User: A tyrosine on a strand, along with a short helix and a threonine-bearing loop, marks a site on HsaB, the reductase subunit of a bacterial flavin-dependent monooxygenase. I want to understand how a nanobody can fit it.

The target sequence is: MTVVTTVTDAGEPVGLTANSFSSVSLEPPLVLFCLDRSSHNLDAFRASGRFAVNVLGDEQRDLSVRFSTTIGDRWDGVAWERWETGAPVLDGCLATLDCETEAVHDGGDHVILVGRVKRLASTADGKPLLYFRGNYATVED

The starting nanobody is: QLQLVESGGGLVQAGGSMRLSCAASRNFDNFEMGWHRQAPGKQRELVAKIFYEFTDYADSVKGRFTISRDNTKNTVYLQMNSLKVEDTAVYYCAARDVFEGKRYWGQGTQVTVSS

Co-folded model of the target and the binder:
Amino acid sequence: MTVVTTVTDAGEPVGLTANSFSSVSLEPPLVLFCLDRSSHNLDAFRASGRFAVNVLGDEQRDLSVRFSTTIGDRWDGVAWERWETGAPVLDGCLATLDCETEAVHDGGDHVILVGRVKRLASTADGKPLLYFRGNYATVED
Amino acid sequence: QLQLVESGGGLVQAGGSMRLSCAASRNFDNFEMGWHRQAPGKQRELVAKIFYEFTDYADSVKGRFTISRDNTKNTVYLQMNSLKVEDTAVYYCAARDVFEGKRYWGQGTQVTVSS
Repeated sequence: MTVVTTVTDAGEPVGLTANSFSSVSLEPPLVLFCLDRSSHNLDAFRASGRFAVNVLGDEQRDLSVRFSTTIGDRWDGVAWERWETGAPVLDGCLATLDCETEAVHDGGDHVILVGRVKRLASTADGKPLLYFRGNYATVED
Repeated sequence: QLQLVESGGGLVQAGGSMRLSCAASRNFDNFEMGWHRQAPGKQRELVAKIFYEFTDYADSVKGRFTISRDNTKNTVYLQMNSLKVEDTAVYYCAARDVFEGKRYWGQGTQVTVSS
């Protein structure tokens, strides 16, 4: 599970939980995620030219829930910082990829955002937060 | 493949109370659940929505209506208090898959508020 993040033209943080993330290329380093066309955040992601992919660890289910809804102030109490692109980098994630938007493609009821990775951080330890058969899960050792 | 079945509608006097229920065919943890209504000759409008502890209401029902959920029964409720004639509508249970975006609707239940 990931939280993808960007900023508005006004500098406001934007985030949403996404379960569609994939590597695309090593050279140049490209990744993608898919965004539902009904998302309230679509315009921000299309216009900003940047996004971060925050790969959640198994201890971060609350972040996944928080960024899955349009209700309330999702950013209240969330620890984050800025890297090179200015997209919010969430604290404590399993991995984070700070991206400049390379392309946006039509994908039916979704759009496909391709990002060129400007900075990557990951932890050597930890287990990913999984989503399987409608439920949150984790990898067993 | 989520099925939603509303119940609890009917006739009620203005100022009265009524509770609607929506039974889901399976677990709805990853669904933003809600109630919409459609009065005769009007467009369907959002009444209330809930996701985990997050709730939101239409301005016209704030302070009078309460949405809640019982995950053990796969059921969402709408408690309607201080009912007004303008609350007369067909009430629909709705679910939105927060990851896939797909929406599911119940068949609706009629609520009629008489003066």

Advisor: Every structure and every verdict on binding here comes from computation, with nothing measured. Numbering runs sequentially along each chain, without an antibody scheme. Edits are always in the binder, and each round is compared with the reference, meaning the best design so far.

User: The first round is E32L, in CDR1. The binder's Glu32 hydrogen bonds to the target's Thr69 and Thr70, including the Thr70 backbone, and rests against Ile71. Does the variant bind more tightly or more loosely?

Advisor: More loosely, the prediction says, so Glu32 stays. The variant has no reliable pose from which to read new contacts. Leucine is similar in size, but its side chain cannot accept hydrogen bonds, which probably costs the binder its hold on the threonine loop.

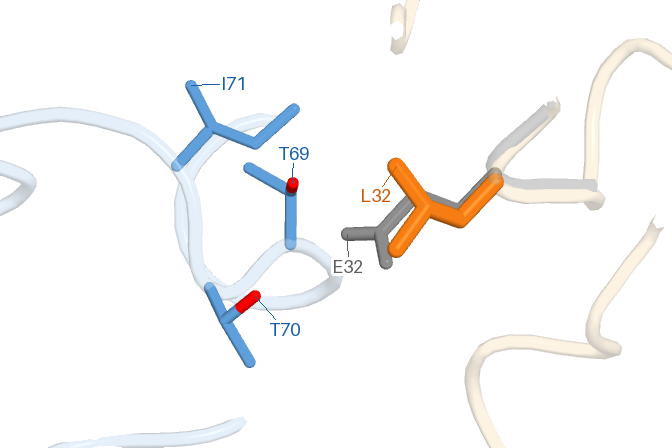
E32L is overlaid on the reference pose by target Thr69, Thr70 and Ile71, with the old side chain gray, the new one orange and target residues blue. The close-ups each come from a single predicted structure, whose polar contacts are dashed; some don't hold up in repeat predictions, and the text doesn't count them.

User: In CDR3, Phe99 lies against the target's Met1, Thr17 and Tyr131, the strand tyrosine. Describe how the F99Y variant binds compared with the reference.

Advisor: It is predicted to bind more weakly, and the edit is dropped. Its placement on the target is uncertain. Tyrosine adds only a hydroxyl, so this spot may lack either the room or a partner for a polar group at the ring's tip.

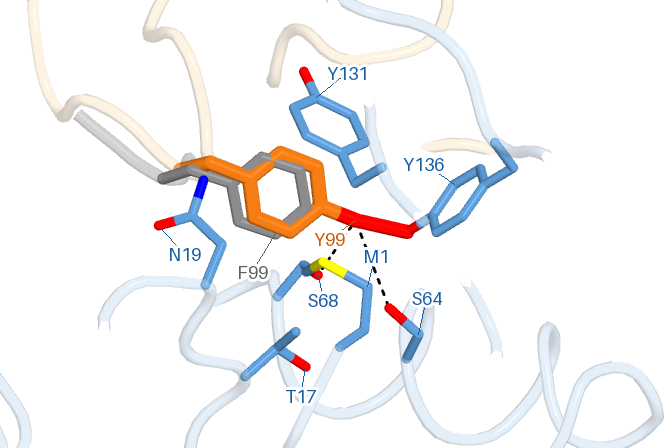
F99Y is shown among target residues including Met1, Thr17, Asn19 and Tyr131.

User: Phe51 in CDR2 covers the target's Val65, Ser68 and Thr69. If we make F51G, do we lose affinity?

Advisor: Yes, predicted affinity falls, and the reference stands. No dependable pose emerges. Glycine removes the ring that covers the end of the target's helix and also makes the backbone more flexible, and either could hurt.

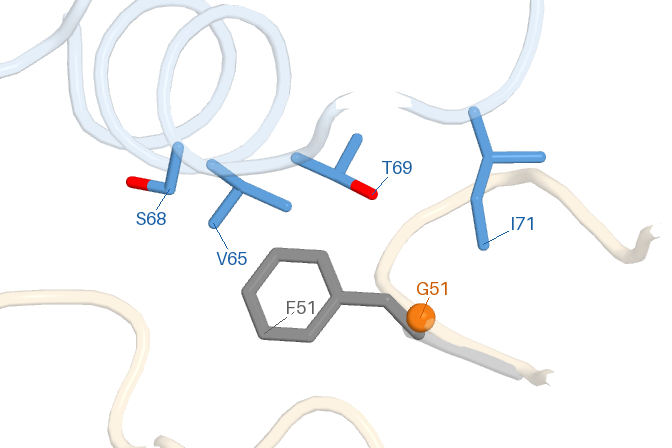
F51G is overlaid on the reference pose beside target Val65, Ser68, Thr69 and Ile71.

User: Next is Y52E+F54Y, both in CDR2. Tyr52 hydrogen bonds to the target's Arg61 and touches Val65, while the binder's Phe54 sits on target Thr69 and Ile71. Is binding tighter or looser?

Advisor: Tighter than the reference in the model, so both edits carry forward. Glu52 forms a salt bridge with target Arg61 and still touches Val65, and the binder's Tyr54 keeps the old ring's contacts. Elsewhere, binder Arg96 gains a hydrogen bond to the backbone of target Ser68, while binder Asn30 loses its bond to target Tyr131. Pairing opposite charges is chemically sensible, but the edits come together, so neither can take the credit.

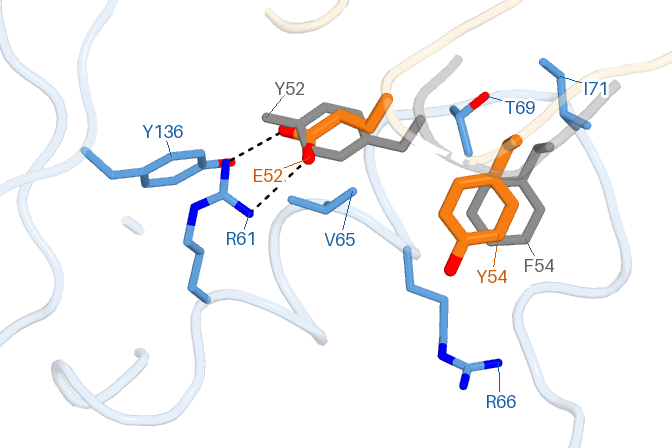
Y52E+F54Y is shown with target residues including Arg61, Val65, Thr69 and Ile71.

User: E52F replaces that glutamate, which pairs with the target's Arg61 and touches Val65. How does this variant compare?

Advisor: It is expected to bind about as well as the reference, which keeps Glu52. Phe52 lies against the target's Arg61, Val65 and Tyr136, and binder Glu53 comes near the like-charged target Asp62. Broader packing may make up for the lost salt bridge, which appears not to be essential.

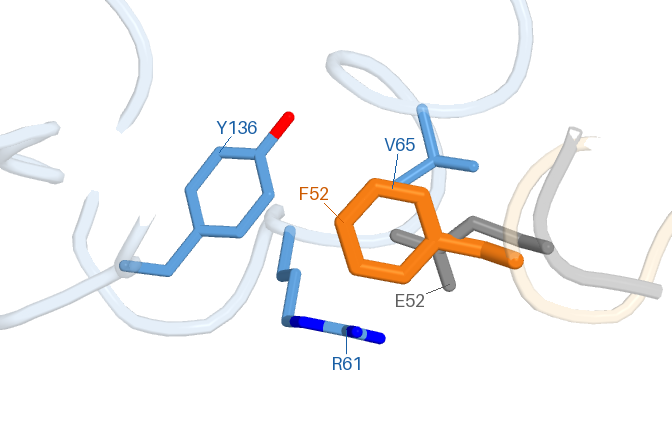
E52F is shown beside target Arg61, Val65 and Tyr136.

User: Lys102 in CDR3 only grazes the target's Asp36. Does K102T cost affinity?

Advisor: No, computed affinity is kept, though with no clear gain the edit is not adopted. Thr102 makes equally faint contact with target Asp36. The lysine's charge apparently contributes little from the edge of the interface.

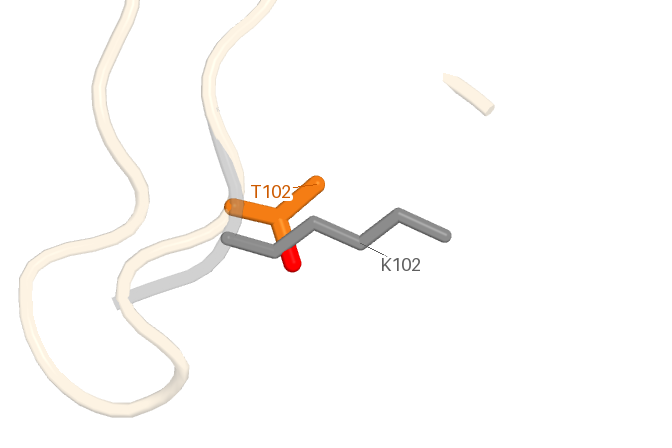
K102T is shown with no target residue close enough to draw.

User: F99Y comes up again, now on the reference carrying Y52E+F54Y, where Phe99 touches the target's Asn19 as well as Met1, Thr17 and Tyr131. Does it bind more tightly or more loosely here?

Advisor: More loosely again, by prediction, so Phe99 remains. The pose is once more unreliable. The same result in both backgrounds suggests that the trouble with the hydroxyl is local to this spot.

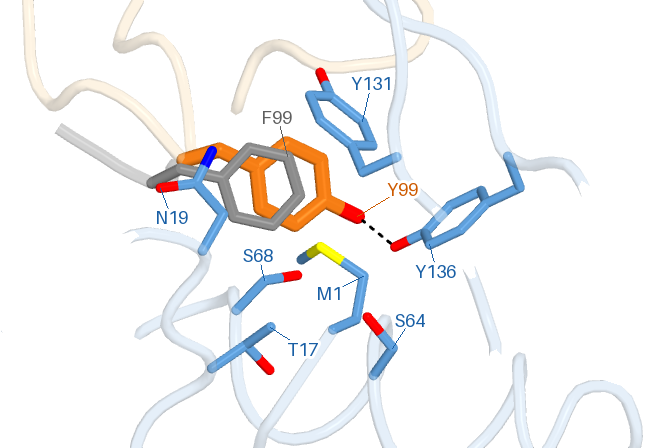
F99Y is shown with target residues including Thr17, Asn19, Tyr131 and Tyr136.

User: The binder's Glu32 hydrogen bonds to target Thr69 and Thr70, and its CDR2 residue Lys49 bonds to target Thr70 and leans on Ile71. Describe how E32F+K49I binds.

Advisor: It is predicted to bind far more weakly than the reference, and neither edit is kept. The model cannot place it with confidence. Both new side chains are hydrophobic, so they would probably cover the loop's polar groups without offering them partners. The share due to K49I cannot be separated out.

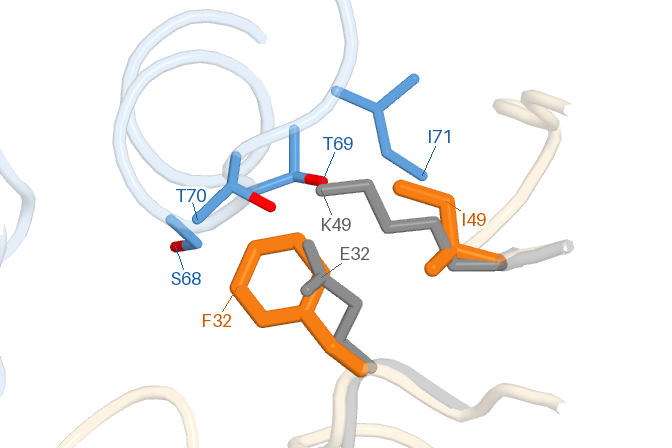
E32F+K49I is overlaid on the reference pose by target Ser68, Thr69, Thr70 and Ile71.

User: F99V puts a small branched side chain where the ring meets the target's Met1, Thr17, Asn19 and Tyr131. Do we lose affinity?

Advisor: Yes, modelled affinity falls sharply, and the reference is unchanged. There is no trustworthy pose to inspect. Being hydrophobic seems not to suffice here, since valine probably lacks the reach and flat face needed to span those residues.

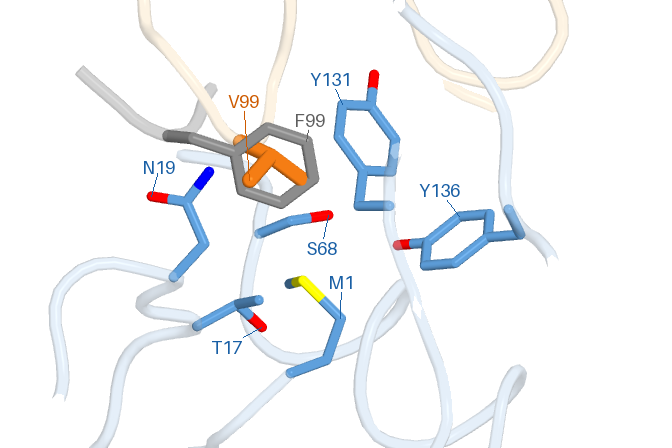
F99V is shown among target residues including Met1, Thr17, Asn19 and Tyr131.

User: And F99D, which replaces the same ring with an acid: tighter or looser?

Advisor: Far looser, according to the prediction, so it is set aside. This variant also lacks a convincing pose. Aspartate gives up the ring's surface and brings a charge that is costly to bury, and none of the ring's former partners has a positive side chain to offset it.

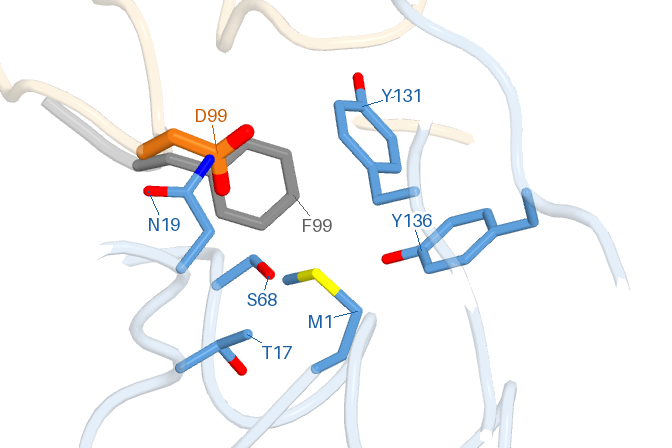
F99D is overlaid on the reference pose near target Met1, Thr17, Asn19 and Tyr131.

User: Asp56 in CDR2 touches the target's Ile71. How does D56Y bind compared with the reference?

Advisor: It is predicted to bind more tightly and becomes the reference. Tyr56 meets the same target isoleucine, and an aromatic ring is probably a better neighbour for that hydrocarbon side chain than a carboxylate is. The gain comes even though binder Glu53 now sits near the negative charge of target Asp62.

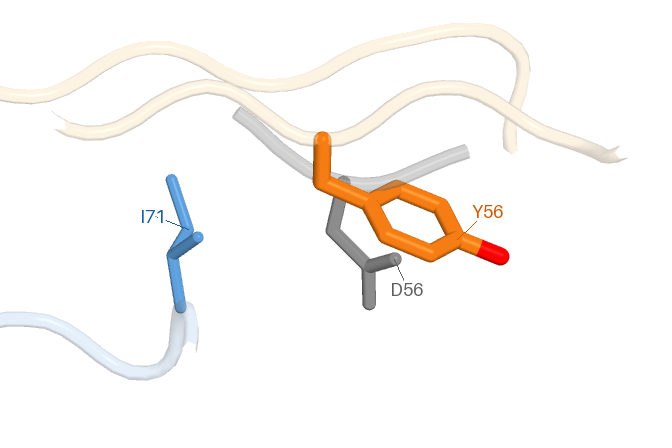
D56Y is shown next to target Ile71.

User: Back to Phe51, which rests on the target's Val65, Ser68 and Thr69. If we make F51Y, does affinity drop?

Advisor: No, we gain predicted affinity, and the edit carries forward. Tyr51 keeps the same partners. Binder Arg96 now also presses against target Thr70, while binder Glu100 comes close to the like-charged target Asp36. No hydrogen bond to the target appears for the new hydroxyl, so the contacts do not clearly explain the gain.

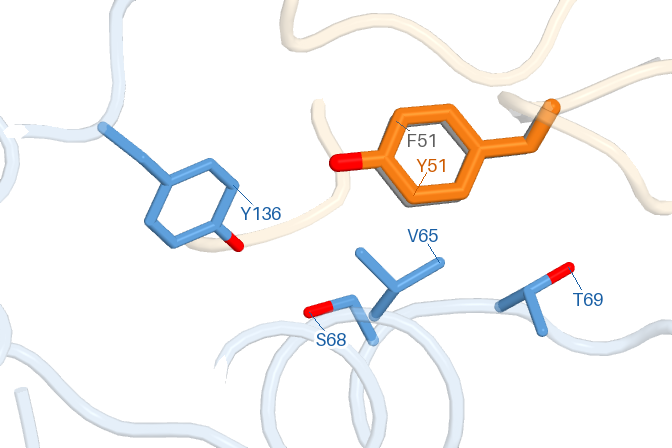
F51Y is shown with target Val65, Ser68, Thr69 and Tyr136.

User: In CDR3, Val98 touches the target's Ser68, and the binder's Glu100 hydrogen bonds to target His110 while lying near Asp36. Does V98Y+E100Y bind more tightly or more loosely?

Advisor: Much more loosely in the model, so both edits are discarded. The binder's position becomes uncertain. Large rings on either side of its Phe99 may crowd the loop, and losing the glutamate's hydrogen bond may outweigh any relief from charge repulsion. Either edit could be responsible.

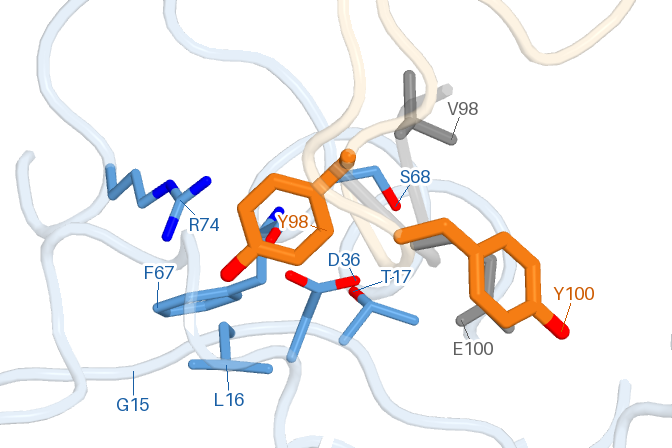
V98Y+E100Y is overlaid on the reference pose among target residues including Thr17, Asp36, Phe67 and Ser68.

User: The binder's Tyr56 lies on target Ile71, and its CDR3 residue Arg96 bonds to the backbone of target Ser68 and touches Thr70. Describe how Y56F+R96T binds.

Advisor: It is computed to bind far more weakly than the reference, which stays as it is. Phe56 still meets target Ile71, but the binder's Thr96 makes no lasting contact. Threonine is probably too short to reach the target's backbone, although this round alone cannot divide the blame.

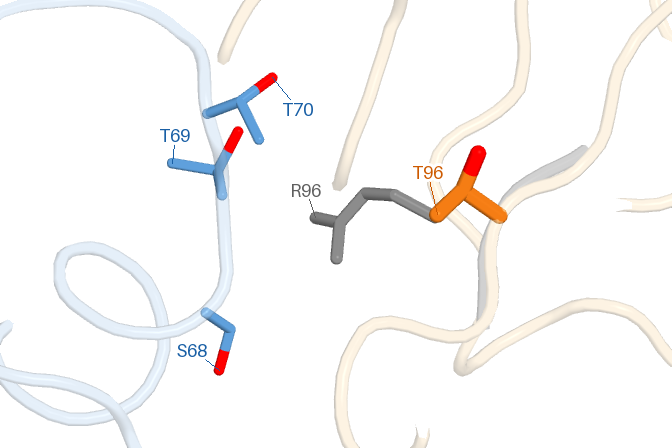
R96T is shown beside target Ser68, Thr69 and Thr70.

User: With Y56F alone, on the ring next to the target's Ile71, do we lose affinity?

Advisor: No, predicted affinity holds about level, and the reference keeps Tyr56. Phe56 makes the same contact, so the ring seems to matter more than its hydroxyl. This also points to R96T as the cause of the previous round's large loss.

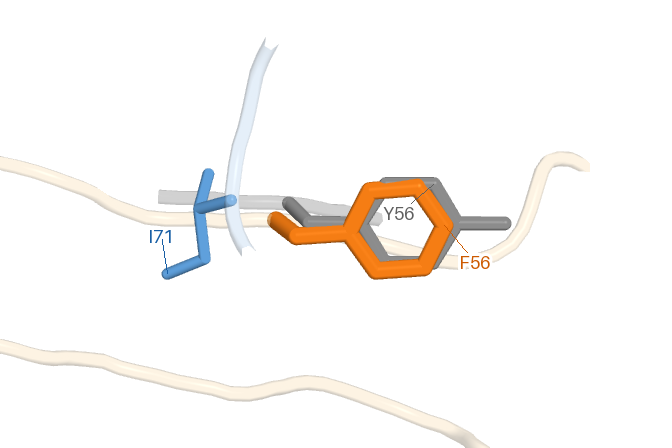
Y56F is shown next to target Ile71.

User: Asp29 in CDR1 only brushes the target's Gly134 and Asn135. Is the D29N variant tighter or looser?

Advisor: Tighter, as modelled, and it becomes the reference. Asn29 settles against target Gly134 and hydrogen bonds to its backbone and to Asn135. The neighbouring binder Asn30 gains a backbone hydrogen bond to target Tyr131. An amide can donate hydrogen bonds as well as accept them, which probably suits this turn better than a carboxylate.

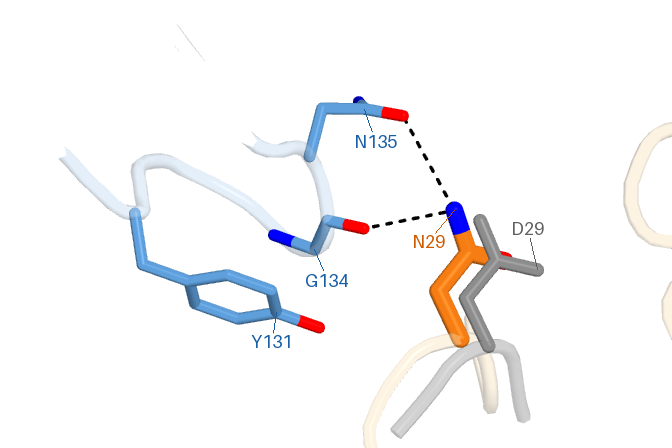
D29N is shown with target Tyr131, Gly134 and Asn135.

User: The binder's Tyr54 now touches target Val65, Thr69 and Ile71, and its Phe99 still meets target Met1, Thr17, Asn19 and Tyr131. How does Y54F+F99N compare?

Advisor: It is predicted to bind far more weakly, and neither edit is taken. Phe54 keeps the tyrosine's partners and adds target Arg66. The binder's Asn99 touches and hydrogen bonds to target Tyr131 but loses the ring's other partners. Binder Asn30 also loses its hold on target Tyr131, and binder Glu32 its packing against target Thr70. Earlier rounds make F99N the likelier cause, though Y54F is not tested alone.

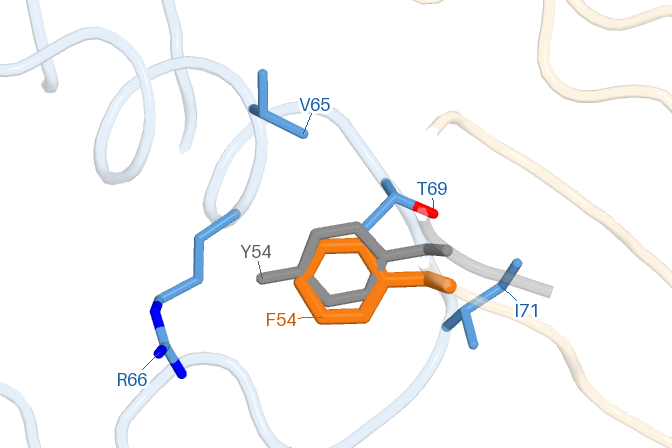
Y54F is shown beside target Val65, Arg66, Thr69 and Ile71.

User: Which design is best overall?

Advisor: The one carrying D29N+F51Y+Y52E+F54Y+D56Y. It is predicted to bind far better than the start, and its interface is modelled with confidence.

Its sequence is: QLQLVESGGGLVQAGGSMRLSCAASRNFNNFEMGWHRQAPGKQRELVAKIYEEYTYYADSVKGRFTISRDNTKNTVYLQMNSLKVEDTAVYYCAARDVFEGKRYWGQGTQVTVSS

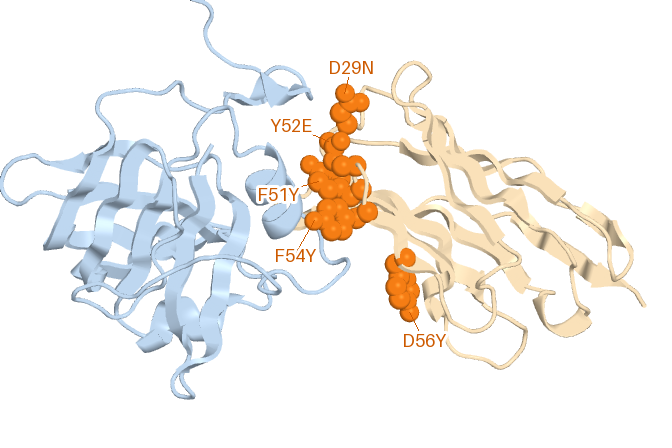
The whole final complex shows the target in pale blue and the binder in pale orange, with side chains that differ from the start as orange spheres.

User: What does this target want from a binder?

Advisor: The predictions favor phenylalanine at binder position 99, against the target's Met1, Thr17, Asn19 and Tyr131. They also favor CDR2 rings over target Val65, Thr69 and Ile71: tyrosine at 51, an aromatic at 56 with or without a hydroxyl, and probably one at 54, where only rings are tried.

Among these rings, the target's polar groups appear to need partners. Binder Glu32 and probably Lys49 serve the threonine loop, binder Arg96 reaches the backbone of target Ser68, and binder Asn29 engages target Gly134 and Asn135. There is more freedom at binder position 52, which takes glutamate or phenylalanine, and at 102, which takes lysine or threonine.

The predictions argue against replacing the binder's Phe99, even with tyrosine, or flanking it with a pair of bulky rings. They also disfavor removing the ring at 51, shortening Arg96 to threonine, and putting a hydrophobic side chain at 32.